FurA minibinder: sequence changes at the modeled interface and their predicted effects

Target, transcriptional regulator FurA: MATAMHRDEAEAHLRAAGLKVTAPRLAVLEAVTGNGHLDADAVHARVVDALPGTPLQSVYNVLGALHGAGLLRRIEPAGSAALYESRIGDNHHHVVCTRCHAVADVDCVVGEAPCLVPSTAGGFAIHTAEVTFWGLCADCQREATG
Starting binder, an 83-residue minibinder: SPERLYSEMRHVFRLGDLEIRLRMRALEIDGRRIARVTAEIRRDGRVLDRQVQDKEIPSPRIRSVRFGFRHEDLRFTVRLTLQ

Backbone model:
Amino acid sequence: MATAMHRDEAEAHLRAAGLKVTAPRLAVLEAVTGNGHLDADAVHARVVDALPGTPLQSVYNVLGALHGAGLLRRIEPAGSAALYESRIGDNHHHVVCTRCHAVADVDCVVGEAPCLVPSTAGGFAIHTAEVTFWGLCADCQREATG
Amino acid sequence: SPERLYSEMRHVFRLGDLEIRLRMRALEIDGRRIARVTAEIRRDGRVLDRQVQDKEIPSPRIRSVRFGFRHEDLRFTVRLTLQ
């Protein structure tokens, strides 16, 4: 179920991130929030519903600004277009279908913080581990020939 | 004897009938900083595959490292960020 973001909430996120509130930035942020993993074309299609005539390049520029400000996460699967998602929740794990490029979140059944951070002299400790799986989704598996 | 463990993180994932267990470790071996990822793939409690990959981290400027694993048609990457 997609969660829609209220206009006032989207504006607050932009201001908190130090970004000027503009119609394209609002539209892009609203398009991505609660709508899973979208590439720029999918974001553009949603933005045009709210702001007719918006160029695709404007969407790329806004996605970059929002990502750089920490409001969006960008996933760059090898051989695939970049995908964007809101940074609501800290889930760094994904499954990407190698045939249709569908992306789904994968929750870690057991996720643990590093068990030792006794000395940070030299800065050598694991902070995060981001895992990406590639395989065939159920639909593509049914269509594959053995 | 010469191996020192600085940090360790574990993740377990269930994908269909597979269980993927990952152990990520920051080590010092013979004075060299090593990031190690151990991947174990299981089905119905049986270990199907176990792989270990090491990468040397020769400089504190290196803030992330990526590992690629493959088992049959399953492929995954692990990207560690270091501090």

FurA belongs to a well-known family of metal-responsive bacterial transcription regulators. Every structure and every binding outcome below was computed; none was measured in an experiment.

The site on FurA centered on a strand running from Ala125 to Trp134, flanked by strand residues His93, Val95 and Val106 and by loops around Glu76 to Ala78, Cys108 to Val110 and Pro114 to Phe124. Much of it was nonpolar (Val106, Phe124, Ile126, Val131, Phe133), with acidic Glu76, Glu112 and Glu130 nearby. In the starting model, binder strand 6 (Arg75 to Gln83) lay along the central FurA strand and paired with it through backbone hydrogen bonds. Binder strand 1 and the loop after it covered the Cys108 and Phe124 sides. Each candidate below was built on the incumbent, the best design at that point, and compared with it.

1. The candidate carried M9L, A26G, I34D and F76R. In the starting design, Met9 packed against FurA Pro114, Ile126, Thr128 and Ala129, Ala26 against Phe124 and Ile126, and Phe76 against Phe133; Ile34 only grazed Phe124. M9L, A26G, I34D and F76R / FurA: predicted strongly unfavorable. The incumbent stayed. The model gave no reliable placement, so no new contacts could be read. A plausible reason is that F76R and I34D put charge where the side chains had faced aromatic rings, but the four mutations were not separated.

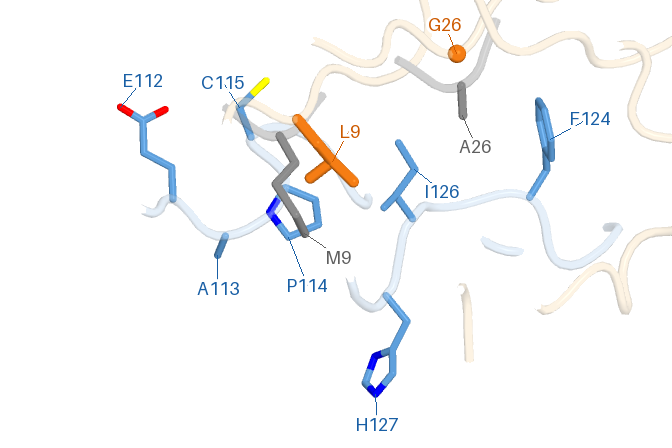
M9L and A26G laid onto the earlier design's pose, old side chains gray and new ones orange, with FurA residues including Pro114, Phe124, Ile126 and His127 in blue. Only one of the repeated predictions is pictured each time, with dashes for its possible hydrogen bonds; the description keeps to bonds found in a majority of the models.

2. The next candidate combined F13P with T77E. Phe13, in the loop after strand 1, packed against FurA His93, Val106, Asp107, Cys108, Val131 and Phe133. Thr77, in strand 6, paired with the Thr132 backbone and touched Trp134. Variant F13P with T77E, judged against FurA: a predicted gain in affinity. It became the incumbent. Pro13 kept only His93 and Phe133, while Glu77 kept its earlier contacts and added a side-chain hydrogen bond to the Ala78 backbone. Binder Arg66 also gained a hydrogen bond to the Glu76 backbone. The added polar contacts may have outweighed the lost aromatic packing, though the two mutations came together.

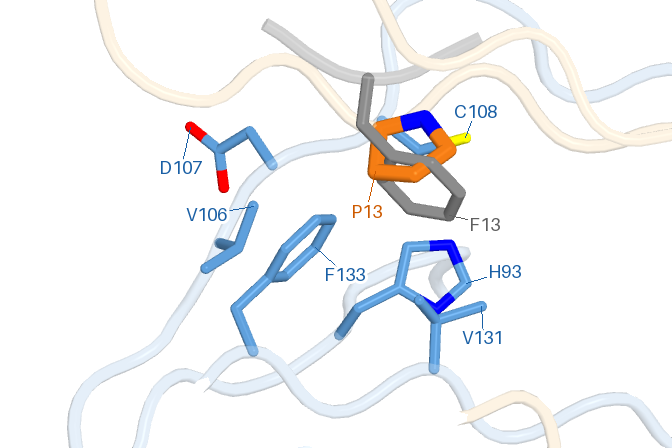
F13P beside FurA His93, Val106, Asp107, Cys108, Val131 and Phe133.

3. This candidate carried P13Q and R75M. Pro13 rested on FurA His93 and Phe133; Arg75 paired with the Trp134 backbone and packed on that residue. Binding to FurA after P13Q and R75M: reduced, tentatively, in the prediction. The incumbent stayed. Gln13 reached Val106, Phe133 and the Asp107 backbone, and Met75 kept the pairing but not the packing. Elsewhere, the Val12 pairing with Val109 and the salt bridge from Arg79 to Glu76 disappeared. Losing that charge pair is one possible cause.

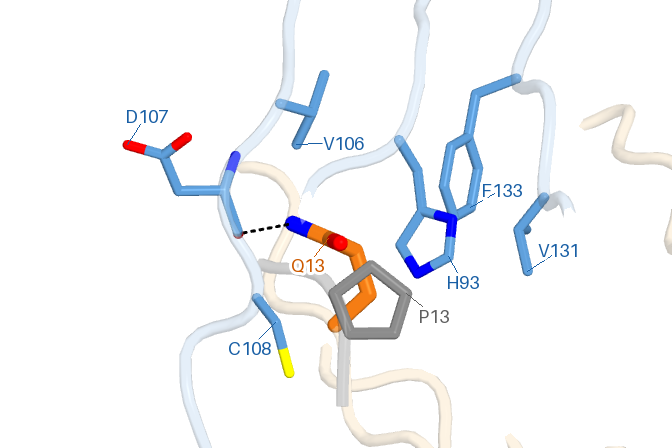
P13Q beside FurA His93, Val106, Asp107, Cys108, Val131 and Phe133.

4. L5I and L80Y were introduced together. Leu5 had no steady contact with FurA, whereas Leu80, in strand 6, packed on Ile126 and Ala129. With L5I and L80Y in the binder, the complex with FurA was predicted to be much less stable. The incumbent stayed. No dependable pose was obtained, so the contacts could not show why. Tyrosine is bulkier and more polar than leucine, which may have suited the Ile126 and Ala129 surface poorly.

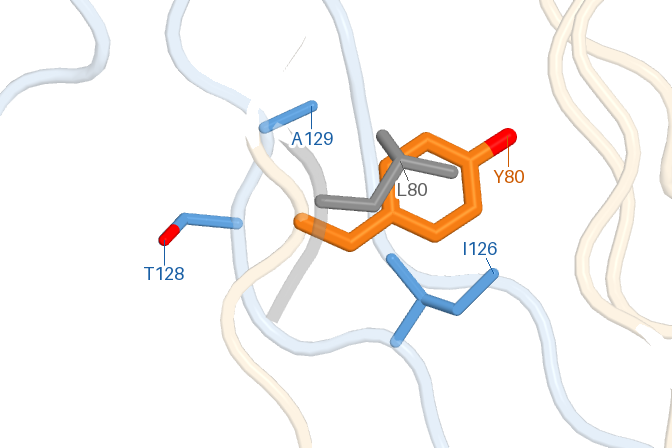
L80Y beside FurA Ile126, Thr128 and Ala129.

5. The mutations were Y6L, A26L, R75E and E77T, the last restoring the original threonine. Tyr6 packed on FurA Phe124, Ala26 on Phe124 and Ile126, and Arg75 on Trp134. Glu77 touched Trp134 and bonded to the Ala78 backbone. Y6L, A26L, R75E and E77T / FurA: predicted unfavorable. The incumbent stayed. The binder shifted on the surface. Leu6 made only slight contacts with Asn91, Pro114 and Ala129, Leu26 kept Phe124 alone, Glu75 kept its contacts, and Thr77 kept only its backbone pairing. The loss of packing at Phe124 and Ile126 may have contributed, but no single mutation could be blamed.

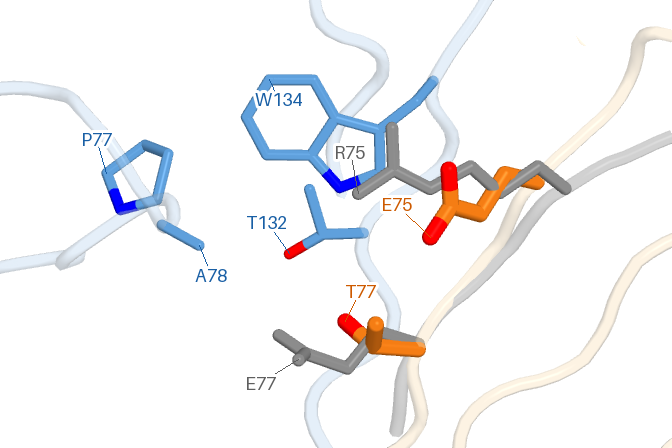
E77T and R75E beside FurA Pro77, Ala78, Thr132 and Trp134.

6. R10Y, L22Y, E77A and T81L were tried together. Arg10 formed a salt bridge with FurA Glu112, Leu22 packed on Val131, and Glu77 held the Ala78 backbone. Thr81 paired with His127 and Thr128 and also bonded to Thr128 through its side chain. Variant R10Y, L22Y, E77A and T81L, judged against FurA: a large predicted loss in affinity. The incumbent stayed. The pose moved; Tyr10 packed on Val95 and Phe133, Tyr22 on Val131, and Leu81 and Ala77 kept their backbone pairing without the side-chain hydrogen bonds. Removing charged and polar partners at several points is a likely contributor.

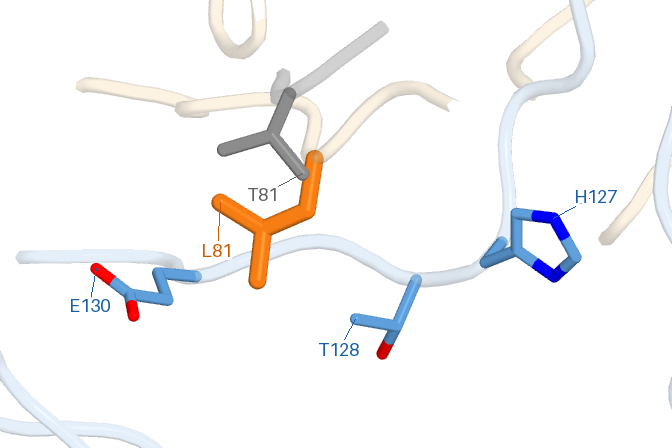
T81L beside FurA His127, Thr128 and Glu130.

7. This candidate held L5F and L15V. Leu5 had no steady contact, and Leu15, in the loop after strand 1, packed on FurA Phe133. Binding to FurA after L5F and L15V: unchanged, tentatively, in the prediction. The incumbent stayed. Phe5 still lacked a steady contact and Val15 still packed on Phe133, while binder His11 gained contacts with Ala129. Valine is smaller than leucine but equally nonpolar, which fits the preserved packing.

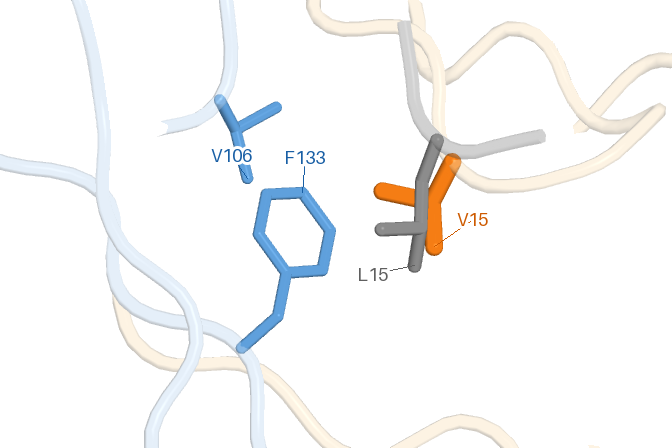
L15V beside FurA Val106 and Phe133.

8. P13H was paired with T38D. Pro13 packed on FurA His93 and Phe133; Thr38 had no steady contact. With P13H and T38D in the binder, the complex with FurA was predicted to be less stable. The incumbent stayed. His13 gained a hydrogen bond to His93 and packing on Cys108 and Val131, and Asp38 remained without contact. Ala26 lost its packing on Ile126. The contacts did not explain the result, since position 13 gained more than it lost.

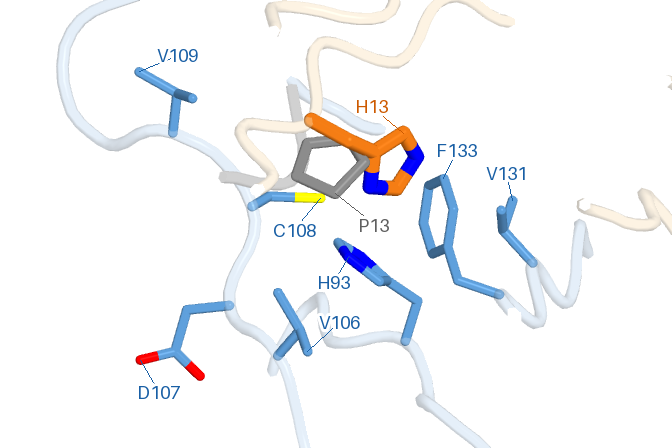
P13H beside FurA residues including His93, Asp107, Cys108, Val131 and Phe133.

9. The candidate carried Y6K, H11Q, L22D and R79K. Tyr6 packed on FurA Phe124, and His11 bonded to Asn91 while packing on His93 and Cys108. Leu22 packed on Val131, and Arg79 formed salt bridges with Glu76 and Glu130. Y6K, H11Q, L22D and R79K / FurA: predicted favorable. It became the new incumbent. Lys6 still packed on Phe124 and added a backbone hydrogen bond to Ser119. Gln11 kept Asn91 and bonded to the Ala129 backbone, Asp22 merely grazed Val131, and Lys79 kept the Glu76 salt bridge. More polar contact along strand 1 is a reasonable inference, but the four mutations were not tested apart.

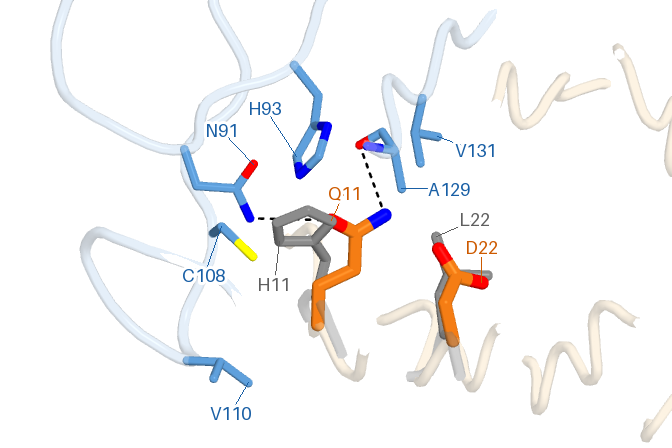
H11Q and L22D beside FurA Asn91, His93, Cys108, Val110, Ala129 and Val131.

10. R10F, A26F, R66H and R75F followed. Arg10 only brushed FurA Pro114 and Cys115, Ala26 packed on Phe124 and Ile126, Arg66 bonded to the Glu76 backbone, and Arg75 paired with and packed on Trp134. Variant R10F, A26F, R66H and R75F, judged against FurA: a predicted loss in affinity. The incumbent stayed. Phe26 added Ala125, and Phe75 kept both contacts. His66 lost its hydrogen bond, however, and Lys79 lost its salt bridge with Glu76. Weaker polar contact around Glu76 may have mattered more than the extra aromatic surface.

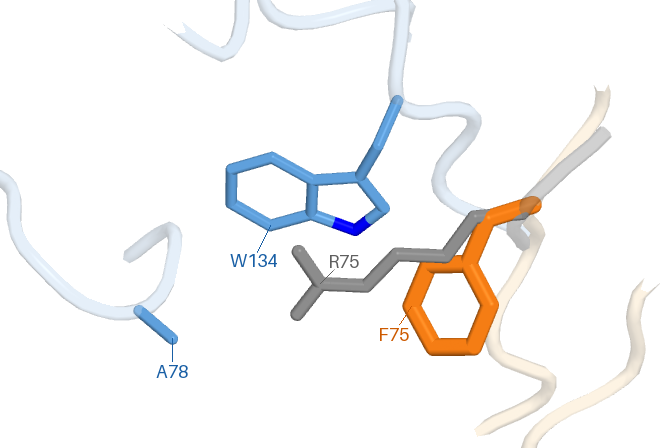
R75F beside FurA Ala78 and Trp134.

11. The mutations were E8A, R66Q, E77Q and V78L. Glu8 lay at the edge of FurA Cys115, Leu116 and Val117, Arg66 bonded to the Glu76 backbone, Glu77 paired with Thr132 and packed on Trp134, and Val78 made slight contact with Glu130 and Val131. Binding to FurA after E8A, R66Q, E77Q and V78L: strongly reduced, tentatively, in the prediction. The incumbent stayed. The pose shifted. Ala8 packed on Ala138, Gln66 barely met Glu76, Gln77 bonded to the Glu76 and Ala78 backbones, and Leu78 changed little. Contacts of Lys6 and Ser7 with Phe124, Ala125 and Ile126 vanished, a probable part of the loss.

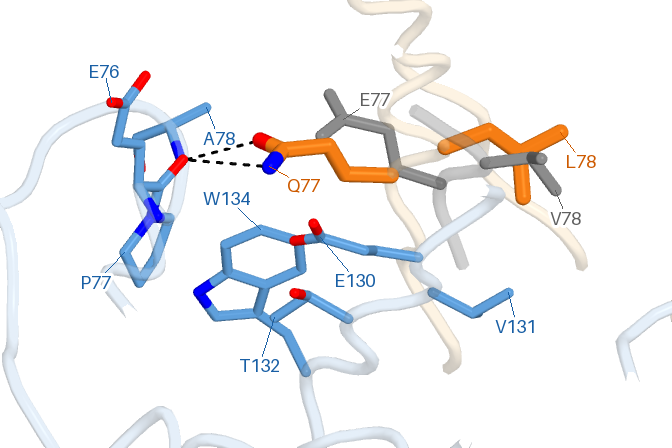
E77Q and V78L beside FurA residues including Glu76, Ala78, Glu130, Thr132 and Trp134.

12. R4I and A35D were combined. Both positions were peripheral: Arg4 grazed FurA Thr120 and Ala35 grazed Phe124. With R4I and A35D in the binder, the complex with FurA was predicted to be much less stable. The incumbent stayed. The model again offered no trustworthy pose, and such slight earlier contacts did not account for so large an effect.

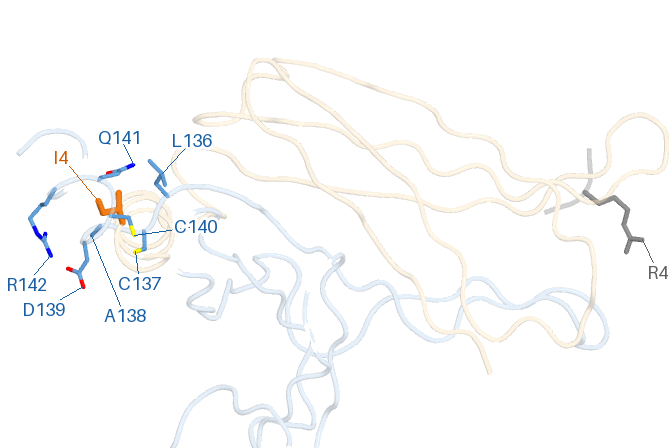
R4I laid onto the earlier design's pose, with FurA residues including Leu136, Cys137, Asp139 and Arg142.

13. This candidate carried V12A and D22S. Val12 paired with the FurA Val109 backbone and packed on Val109 and Val110; Asp22 only grazed Val131. V12A and D22S / FurA: predicted to have no effect. The incumbent stayed. Ala12 kept the pairing but lost the packing, and Ser22 had no steady contact. Gln11 gained a hydrogen bond to His93, which may have offset the smaller side chain at position 12.

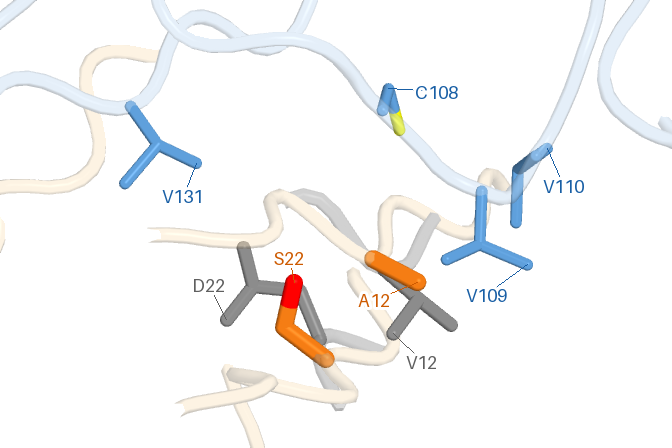
V12A and D22S beside FurA Cys108, Val109, Val110 and Val131.

14. P2H was joined by P13F, which restored the original phenylalanine. Pro2 had no steady contact; Pro13 packed on FurA His93, Val131 and Phe133. Variant P2H with P13F, judged against FurA: a large predicted loss in affinity. The incumbent stayed. Phe13 kept those contacts and added Cys108, while His2 remained free. Nearby, Gln11 lost its hydrogen bond to Asn91 and Arg14 its pairing with Asp107. The bulkier ring may have disturbed these neighbors.

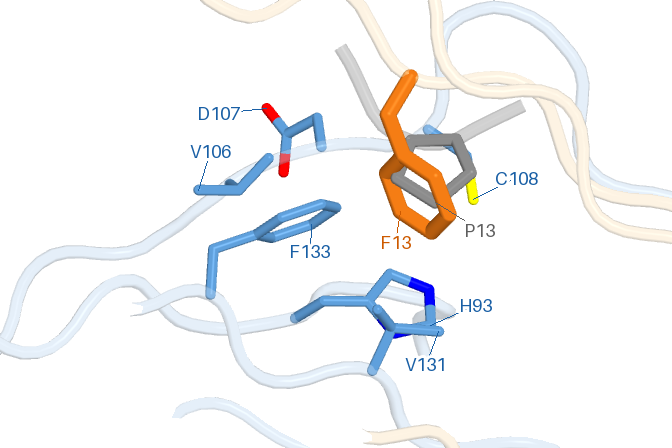
P13F beside FurA His93, Val106, Asp107, Cys108, Val131 and Phe133.

15. L5K, R33Q, R66T and L74H were tested together. Leu5 now packed on FurA Val117, Arg33 bonded to the Gly123 backbone and packed on Phe124, Arg66 bonded to the Glu76 backbone, and Leu74 grazed Phe133. Binding to FurA after L5K, R33Q, R66T and L74H: strongly reduced, tentatively, in the prediction. The incumbent stayed. Gln33 kept only Phe124, and the other three new residues had no steady contact. Two arginine hydrogen bonds were thus lost, which probably contributed, since neither shorter replacement restored them.

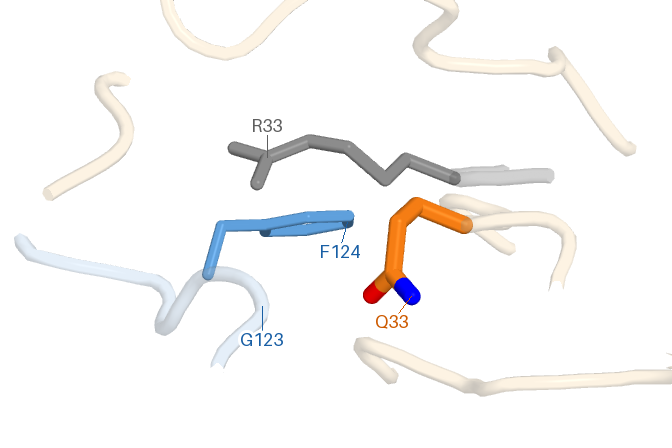
R33Q beside FurA Gly123 and Phe124.

16. The candidate paired K6H with T81N. Lys6 packed on FurA Phe124 and made a backbone hydrogen bond to Ser119; Thr81 paired with His127 and Thr128 and bonded to Thr128 through its side chain. With K6H and T81N in the binder, the complex with FurA was predicted to be as stable as before. The incumbent stayed. His6 packed on Ser119 and Phe124, and Asn81 kept the earlier bonds and added one to Glu130. Asparagine, like threonine, is polar and uncharged, consistent with the tolerance seen.

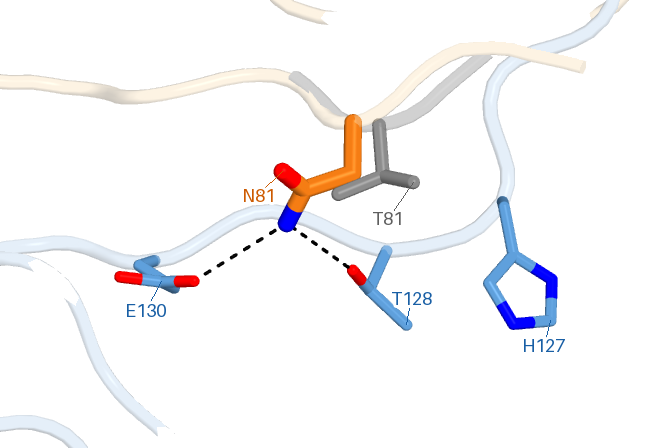
T81N beside FurA His127, Thr128 and Glu130.

17. K6T, R10Y, L27G and L80A made up this candidate. Lys6 held FurA Ser119 and Phe124, Arg10 and Leu27 made only marginal contact, and Leu80 packed on Ile126 and Ala129. K6T, R10Y, L27G and L80A / FurA: predicted to have no effect. The incumbent stayed. Thr6 packed on Pro118 and bonded to the Phe124 backbone, Tyr10 packed on Val110, Gly27 changed little, and Ala80 barely reached Thr128 and Ala129. New contacts at positions 6 and 10 may have compensated for the trimmed leucine.

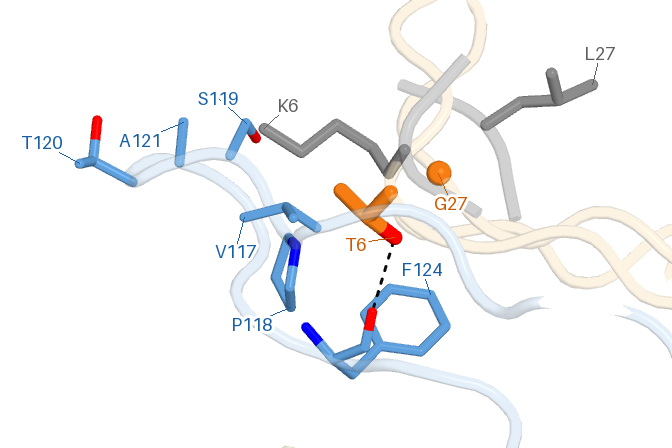
K6T and L27G beside FurA Val117, Pro118, Ser119, Thr120, Ala121 and Phe124.

The best design overall was therefore the candidate of paragraph 9, which differed from the start by Y6K, H11Q, F13P, L22D, T77E and R79K and was predicted to bind far better than the starting binder.
Final binder: SPERLKSEMRQVPRLGDLEIRDRMRALEIDGRRIARVTAEIRRDGRVLDRQVQDKEIPSPRIRSVRFGFRHEDLRFEVKLTLQ

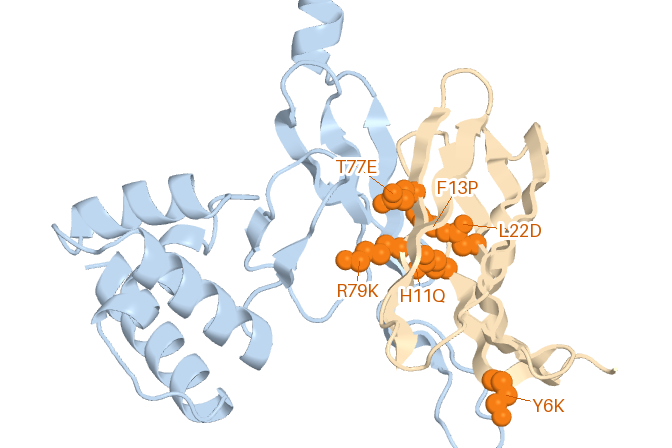
The whole final complex, FurA pale blue and binder pale orange, with side chains that differ from the start as orange spheres.

The predictions favored a binder whose strand 6 paired along FurA Ala125 to Trp134, with nonpolar side chains on Phe124, Ile126, Val131 and Phe133 and polar or charged ones at the rim. Proline was the preferred residue at position 13: phenylalanine, glutamine and histidine all fared worse there, each alongside another mutation. Arginine at position 66, bonded to the Glu76 backbone, was worth keeping, as all three sets that replaced it lost ground. Glutamate at position 77 and arginine at position 75 showed the same pattern, again only within sets. A basic residue at position 79 suited acidic Glu76 and Glu130.

Other positions were more forgiving. Position 6 accepted lysine, histidine or threonine, position 81 accepted threonine or asparagine, and position 22, at the edge of Val131, accepted aspartate or serine. Valine at position 15 and alanine at position 12 also cost nothing measurable in the model. At position 80, alanine appeared in a neutral set and tyrosine in a poor one, so added bulk looked riskier than lost bulk. The predictions advised against placing charge at positions 34 and 76, which faced Phe124 and Phe133, and against stripping several polar contacts at once, although none of those mutations was tested alone.